Minibinder design against a cyclic nucleotide-binding domain protein

The target is a cyclic nucleotide-binding domain-containing protein from Micromonosporaceae.

Target sequence: MAPLSVFDQLVLHPFLGDLPVGWLRRLAAHGRPVLRYPGYRLFRQDAAADRFWLLRSGVVALDFHVPGRGDVVIERVGAGSVVGWSWLLPEYRWTLGGVVAEDCHAVEFDAARVRLLISEDPGFGRELTARFLAVMGGRLQAARHRLVELYAYPEHPAGASNPD

Starting minibinder: MSKEEAEKAFEKAEEAQGKLLDFSEEDIILVNNNAEVDENGELEVDPNLDPEDKKIAEEFKEAYKAYKKEFRKFKKAFLKLL

Structure prediction before any mutation:
Amino acid sequence: MAPLSVFDQLVLHPFLGDLPVGWLRRLAAHGRPVLRYPGYRLFRQDAAADRFWLLRSGVVALDFHVPGRGDVVIERVGAGSVVGWSWLLPEYRWTLGGVVAEDCHAVEFDAARVRLLISEDPGFGRELTARFLAVMGGRLQAARHRLVELYAYPEHPAGASNPD
Amino acid sequence: MSKEEAEKAFEKAEEAQGKLLDFSEEDIILVNNNAEVDENGELEVDPNLDPEDKKIAEEFKEAYKAYKKEFRKFKKAFLKLL
């Protein structure tokens, strides 16, 4: 049985759910399937944001690096989520880090290639930009919620048992 | 630092995010098409851009810079309580 094409993986992913098939085919040309295992660092805070991922399965922990304390998990995202919005806003640098927490199958995209698609087609560009801005909008609230929890329940260093 | 100071830092970060999200998708695309990141990591808007568009791009640059600054302050304020 043949593995799913990138196009089929995009059609099935809820973040892109209702996009016209023509847009999905163009986007699929710039995606590749990846499998990553727990402990794999997808990206680091402050590094260049040169890609993003559509998670099909698994869990990615989004984190802050805290000098002297290590990495503090802010949010865990799973199947059906998108990882990475910082690639869309200049100067294209990660505001969070991301590390695989459970075996992840994802579609990985080259951000520069996708930015070119956004530039070339106003309808596609507007729609994709709106979706990634919504992702950004949710991250601040998730970070606050997690930091309040860590303050209220400081029994272990962040990430020890991931009690959230 | 008190919980009140940390809550105030969140409110400022939320306000900065709101101003950033008030830019239209077309405005953000305009910035991406007409600005480049220099060797120092700073955003340089095309000096030959039409004055009205240049104003939008510079306002976005400052709004995103402010958002990043307030987000860092929010992180620091809450982490100091730990």

All structures and binding outcomes here are computed, and none has been tested by experiment.

The first candidate, Leu79Val in the binder's third helix, may well bind more tightly than the starting design. Leucine rests against the target's Val66 and makes a backbone hydrogen bond to Arg69. Valine lacks that bond in this model but touches both Phe64 and Val66, and elsewhere the binder's Glu7 gains a hydrogen bond to the target's Tyr151. The shorter side chain may sit more snugly against this hydrophobic strand surface. This candidate becomes the running best.

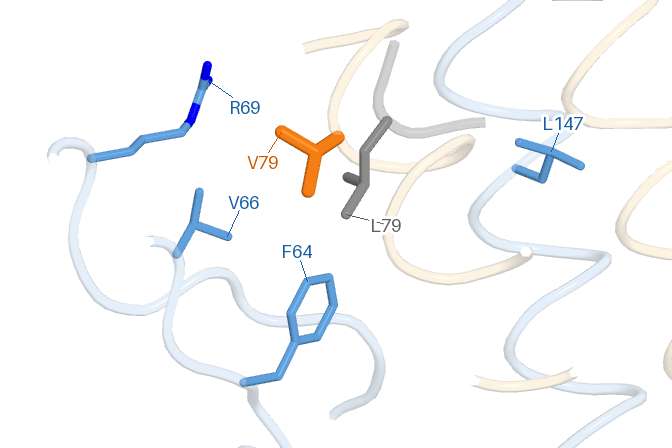
Leu79Val near the target's Phe64, Val66 and Arg69, with the old side chain gray, the new one orange and target residues blue. Each close-up shows one of several predicted models, with close polar atoms joined by dashes; some don't hold up in repeat predictions, and the text doesn't count them.

With Ala6Met in the first helix and Asn33Gln in the second, the next candidate is predicted to be a weaker binder than the running best. Methionine meets the target's Leu147, as alanine does, so its bulk brings no new partner. Glutamine still touches the target's Ser119 but loses asparagine's hydrogen bond, perhaps because it is too long for that geometry. Either change could be responsible, and neither is kept.

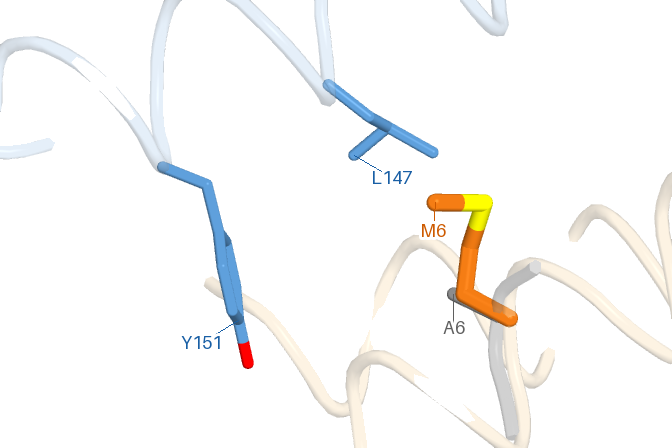
Ala6Met beside the target's Leu147 and Tyr151.

Leu21Phe in the first helix and Phe78Leu in the third are together predicted to make a better binder. Phe21 retains leucine's contacts with the target's Leu133 and Met136 and extends to Gly137, where the lack of a side chain plausibly leaves room for a ring. Leu78 holds on to the target's Ile74, Leu147 and Leu150 but gives up Phe64, Val72 and Arg146. The credit belongs to the pair, and both changes enter the running best.

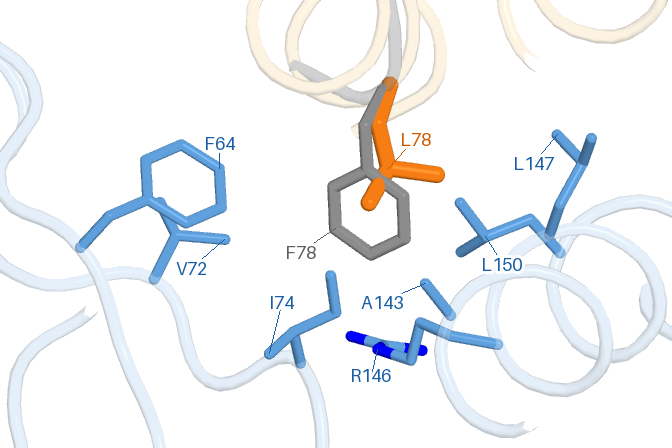
Phe78Leu among the target's Phe64, Val72, Ile74, Arg146, Leu147 and Leu150.

Benchmarked against this running best, Lys3Arg with Leu81Val ranks about equally for predicted binding. Near the start of the binder, arginine repeats lysine's contact and backbone hydrogen bond with the target's Tyr151. Near its end, valine keeps leucine's partners, the target's Leu150 and Tyr151, and adds Leu147. Both changes conserve the local chemistry, and neither is carried forward.

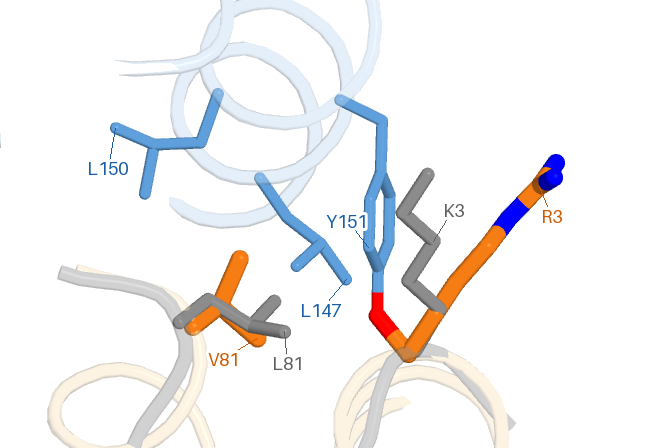
Leu81Val and Lys3Arg near the target's Leu147, Leu150 and Tyr151.

With Lys3Arg alone, the modelled interaction is preserved. Both residues offer a long, positively charged side chain to lie against the target's Tyr151, and the hydrogen bond uses backbone, which may explain the indifference. Lys3 stays.

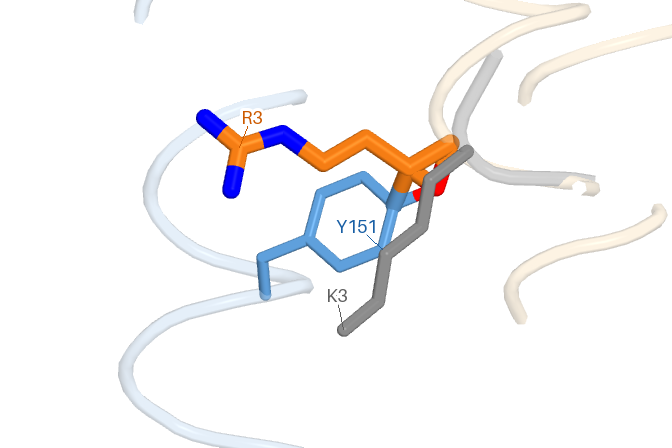
Lys3Arg beside the target's Tyr151.

Glu44Val, in the binder's second strand, may well bind as tightly as the running best. Neither residue makes a lasting contact with the target, so trading a charge for a hydrophobic group probably has little to act on. The change is set aside.

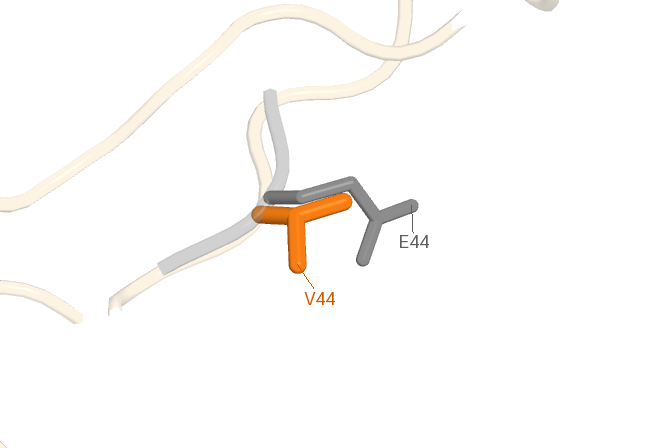
Glu44Val, with no target residue close enough to be drawn.

Tyr67Trp with Phe71His, both in the third helix, gives a binder expected to be about as effective as the running best. Tryptophan adds the target's Trp85 to tyrosine's contact with Met136, while the more polar histidine keeps Leu140 but lets go of Thr95 and Leu96. Elsewhere, the binder's Arg72 gains a salt bridge to the target's Asp46, and the binder's Lys3, Glu14 and Gln17 lose hydrogen bonds. Gains and losses may cancel, and the pair is not kept.

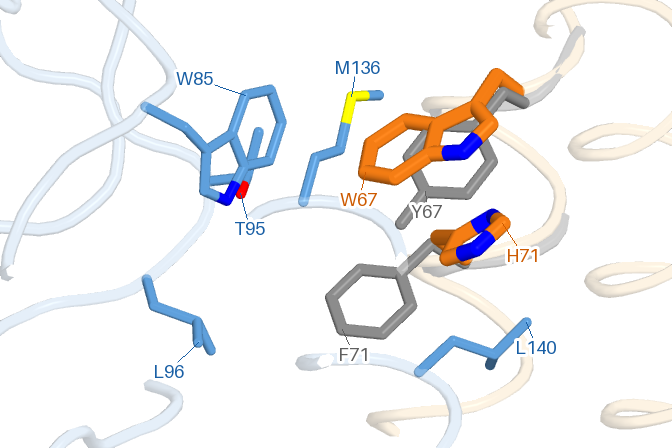
Tyr67Trp and Phe71His near the target's Trp85, Thr95, Leu96, Met136 and Leu140.

Tyr67Trp by itself is predicted to leave binding essentially unchanged. The larger ring reaches the target's Trp85 and Thr95 as well as Met136, but hydrogen bonds again disappear between the binder's Glu14 and the target's Gln141, and between the binder's Gln17 and the backbone of the target's Met136. Extra aromatic surface seems to buy nothing overall, so Tyr67 remains.

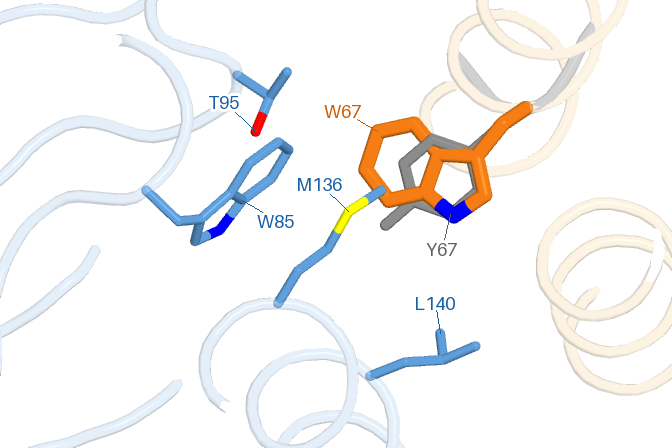
Tyr67Trp near the target's Trp85, Thr95, Met136 and Leu140.

Ser2Lys with Lys3Arg ranks level with the running best for computed binding. Position 2 has no stable target contact as either serine or lysine. Arg3 still leans on the target's Tyr151, here without the backbone hydrogen bond, which suggests that bond is dispensable. Neither change is retained.

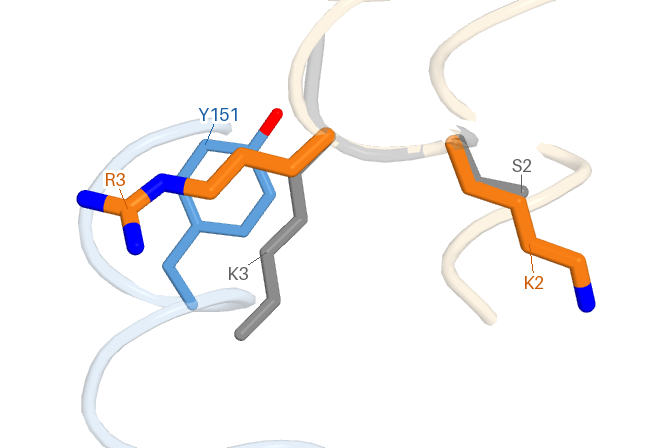
Lys3Arg and Ser2Lys near the target's Tyr151.

In the Ala13Glu candidate, the predicted interaction is greatly weakened. Alanine, in the first helix, only grazes the target's Leu140. With glutamate the binder cannot be placed reliably, so there are no new contacts to read. A likely explanation is that a larger, charged side chain is forced against a hydrophobic surface, at a cost the nearby target Arg144 cannot offset. Ala13 stays, and shows that a light contact need not mean spare room.

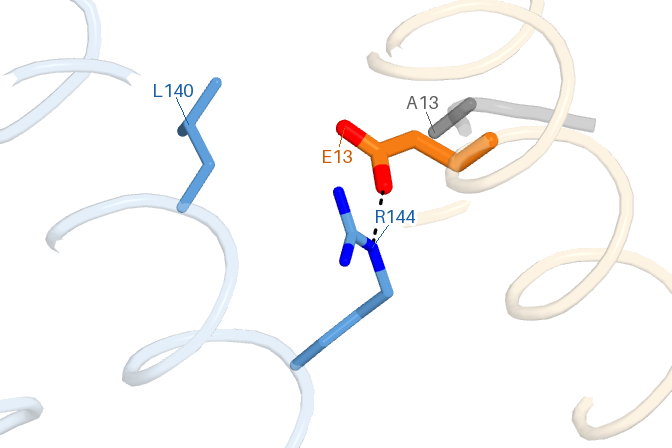
Ala13Glu near the target's Leu140 and Arg144.

Taken alone, Glu26Asp in the second helix may well match the running best in affinity. Aspartate keeps glutamate's contact and salt bridge with the target's Arg126, which the binder's Ile29 now touches too. The flexible arginine can presumably reach an acid of either length. Glu26 is left in place.

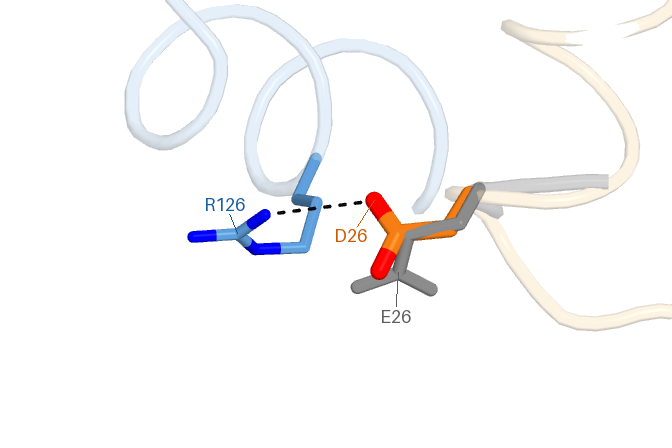
Glu26Asp beside the target's Arg126.

Combining Ser2Lys with Glu26Asp also yields a binder predicted to be equally effective. Lys2, like serine, finds no regular partner, and Asp26 again preserves the salt bridge to the target's Arg126. The running best stands.

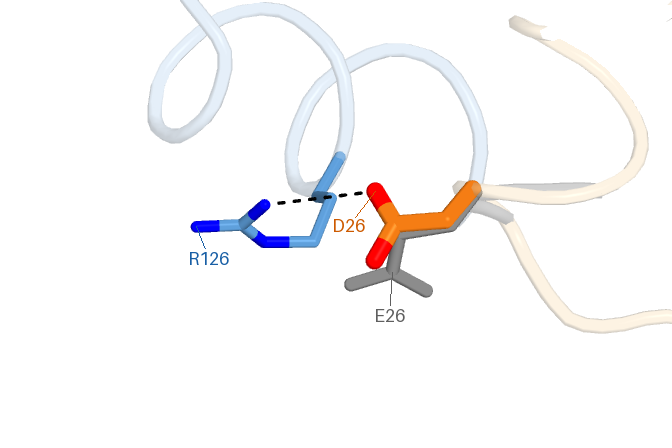
Glu26Asp with the target's Arg126.

Leu82Phe, at the binder's last residue, is predicted to make little difference to binding. Phenylalanine keeps leucine's backbone hydrogen bond to the target's Arg69 and its contacts with Val72 and Leu150, and also spreads over Arg69 and Arg146. Added contact at a potentially mobile chain end may be worth little, and the change is not adopted.

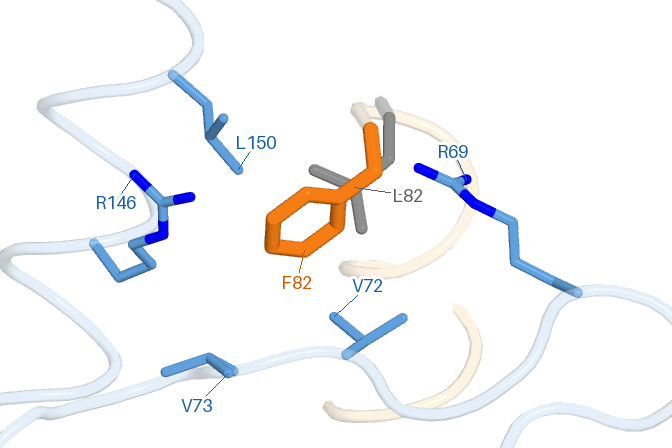
Leu82Phe among the target's Arg69, Val72, Arg146 and Leu150.

Lys75Arg with Leu78Phe, in the third helix, ranks alongside the running best in predicted binding. Like lysine, arginine lies against the target's Phe64 and hydrogen bonds to the backbone of Thr95. The restored Phe78 regains the target's Phe64, Val72 and Arg146, while the binder's Leu81 loses touch with the target's Leu150. Position 78 seems to accept either residue, which hints that Leu21Phe supplied the earlier gain, although no candidate tests it alone. Lys75 and Leu78 remain.

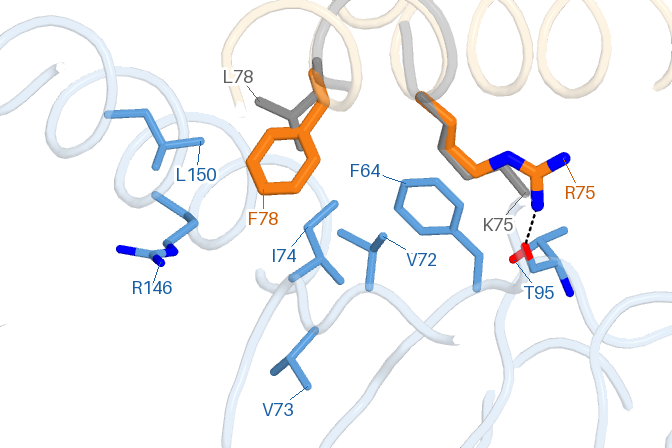
Leu78Phe and Lys75Arg near the target's Phe64, Val72, Ile74, Thr95, Arg146 and Leu150.

With Gln17Phe in the first helix and Ile29Val in the second, the modelled interaction is much weaker. Phe17 keeps glutamine's contact with the target's Leu140 but cannot hydrogen bond to the Met136 backbone. It covers Met136 and Gly137 instead, and the binder's Phe21 loses both, so the rings may compete for one patch. Val29 keeps isoleucine's contacts with the target's Ile118 and Gly125, but the binder's Asn33 loses its hydrogen bond to the target's Ser119. The lost Gln17 bond is unlikely to be the whole cause, since Tyr67Trp sheds it with no net penalty. The changes cannot be judged separately, and both are dropped.

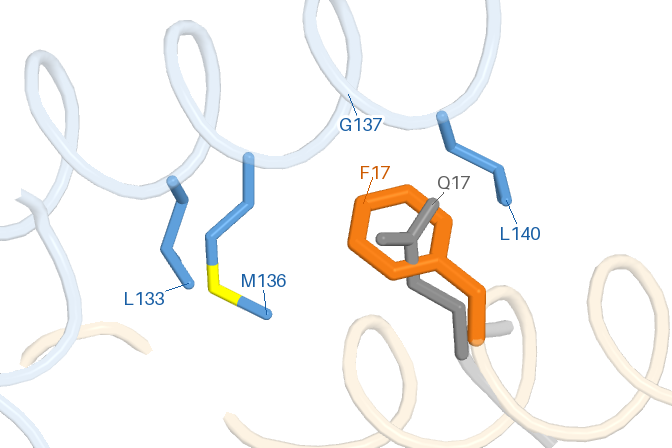
Gln17Phe near the target's Leu133, Met136, Gly137 and Leu140.

Leu20Glu in the first helix with Glu25Ser in the second may well bind far less tightly than the running best. Leucine covers the target's Met136, whereas glutamate has no consistent partner. Glu25 lies along the target's Arg126, Thr129 and Ala130; serine stays there and adds hydrogen bonds to the backbones of Arg126 and Ala130. The binder's Phe10 and Phe21 also lose contact with the target's Leu140 and Leu133, respectively. Disrupted hydrophobic packing is a plausible cause, though neither change is isolated. Neither is kept.

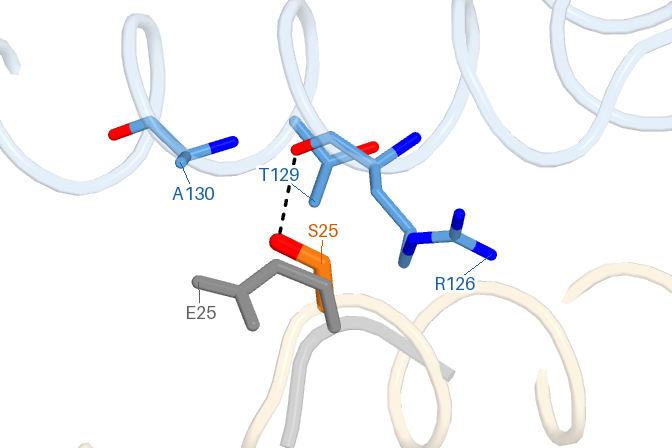
Glu25Ser against the target's Arg126, Thr129 and Ala130.

The best design overall carries Leu21Phe, Phe78Leu and Leu79Val. It is predicted to bind far better than the starting design, with a confidently modelled interface.

Final minibinder: MSKEEAEKAFEKAEEAQGKLFDFSEEDIILVNNNAEVDENGELEVDPNLDPEDKKIAEEFKEAYKAYKKEFRKFKKALVKLL

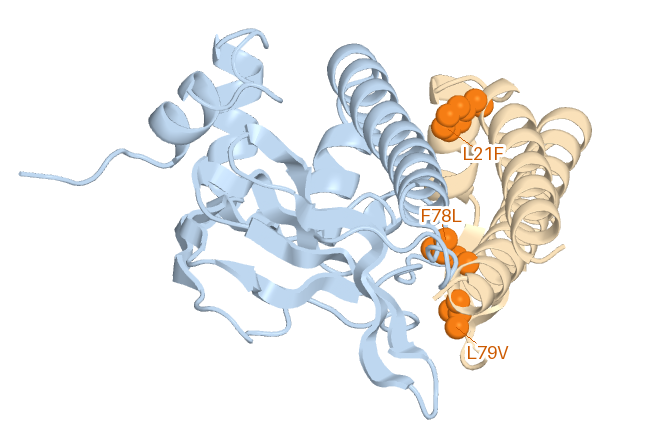
The final complex, with the target pale blue, the binder pale orange and side chains that differ from the start as orange spheres.

For this target, the predictions favor close hydrophobic cover of the helical face running through Leu133, Met136, Leu140 and Leu147. The binder supplies it with aromatics at positions 10, 21, 67, 71 and 74, leucine at 20 and a small alanine at 13, although 71 tolerates histidine alongside Trp67. Toward the target's Phe64, Val66 and Leu150, the models favor valine over leucine at binder position 79 and accept leucine or phenylalanine at 78 and 82. The binder's Phe60 and Tyr64 cover the target's loop around Leu89, but their importance is untested.

Around this core, the best model has an acid at binder position 26 facing the target's Arg126, a long basic residue at 75 reaching the target's Thr95, and the binder's Asn33 bonded to the target's Ser119. The binder's Asn32 and Lys68, also untested, hold the target's Tyr92 and Glu91. The predictions argue most directly against glutamate at binder position 13. From paired changes, they also caution against a charge at 20, a ring at 17 beside Phe21, and disturbing Asn33. Extra bulk at 67 or 82, and the changes tried at 2, 3 and 44, offer no predicted gain.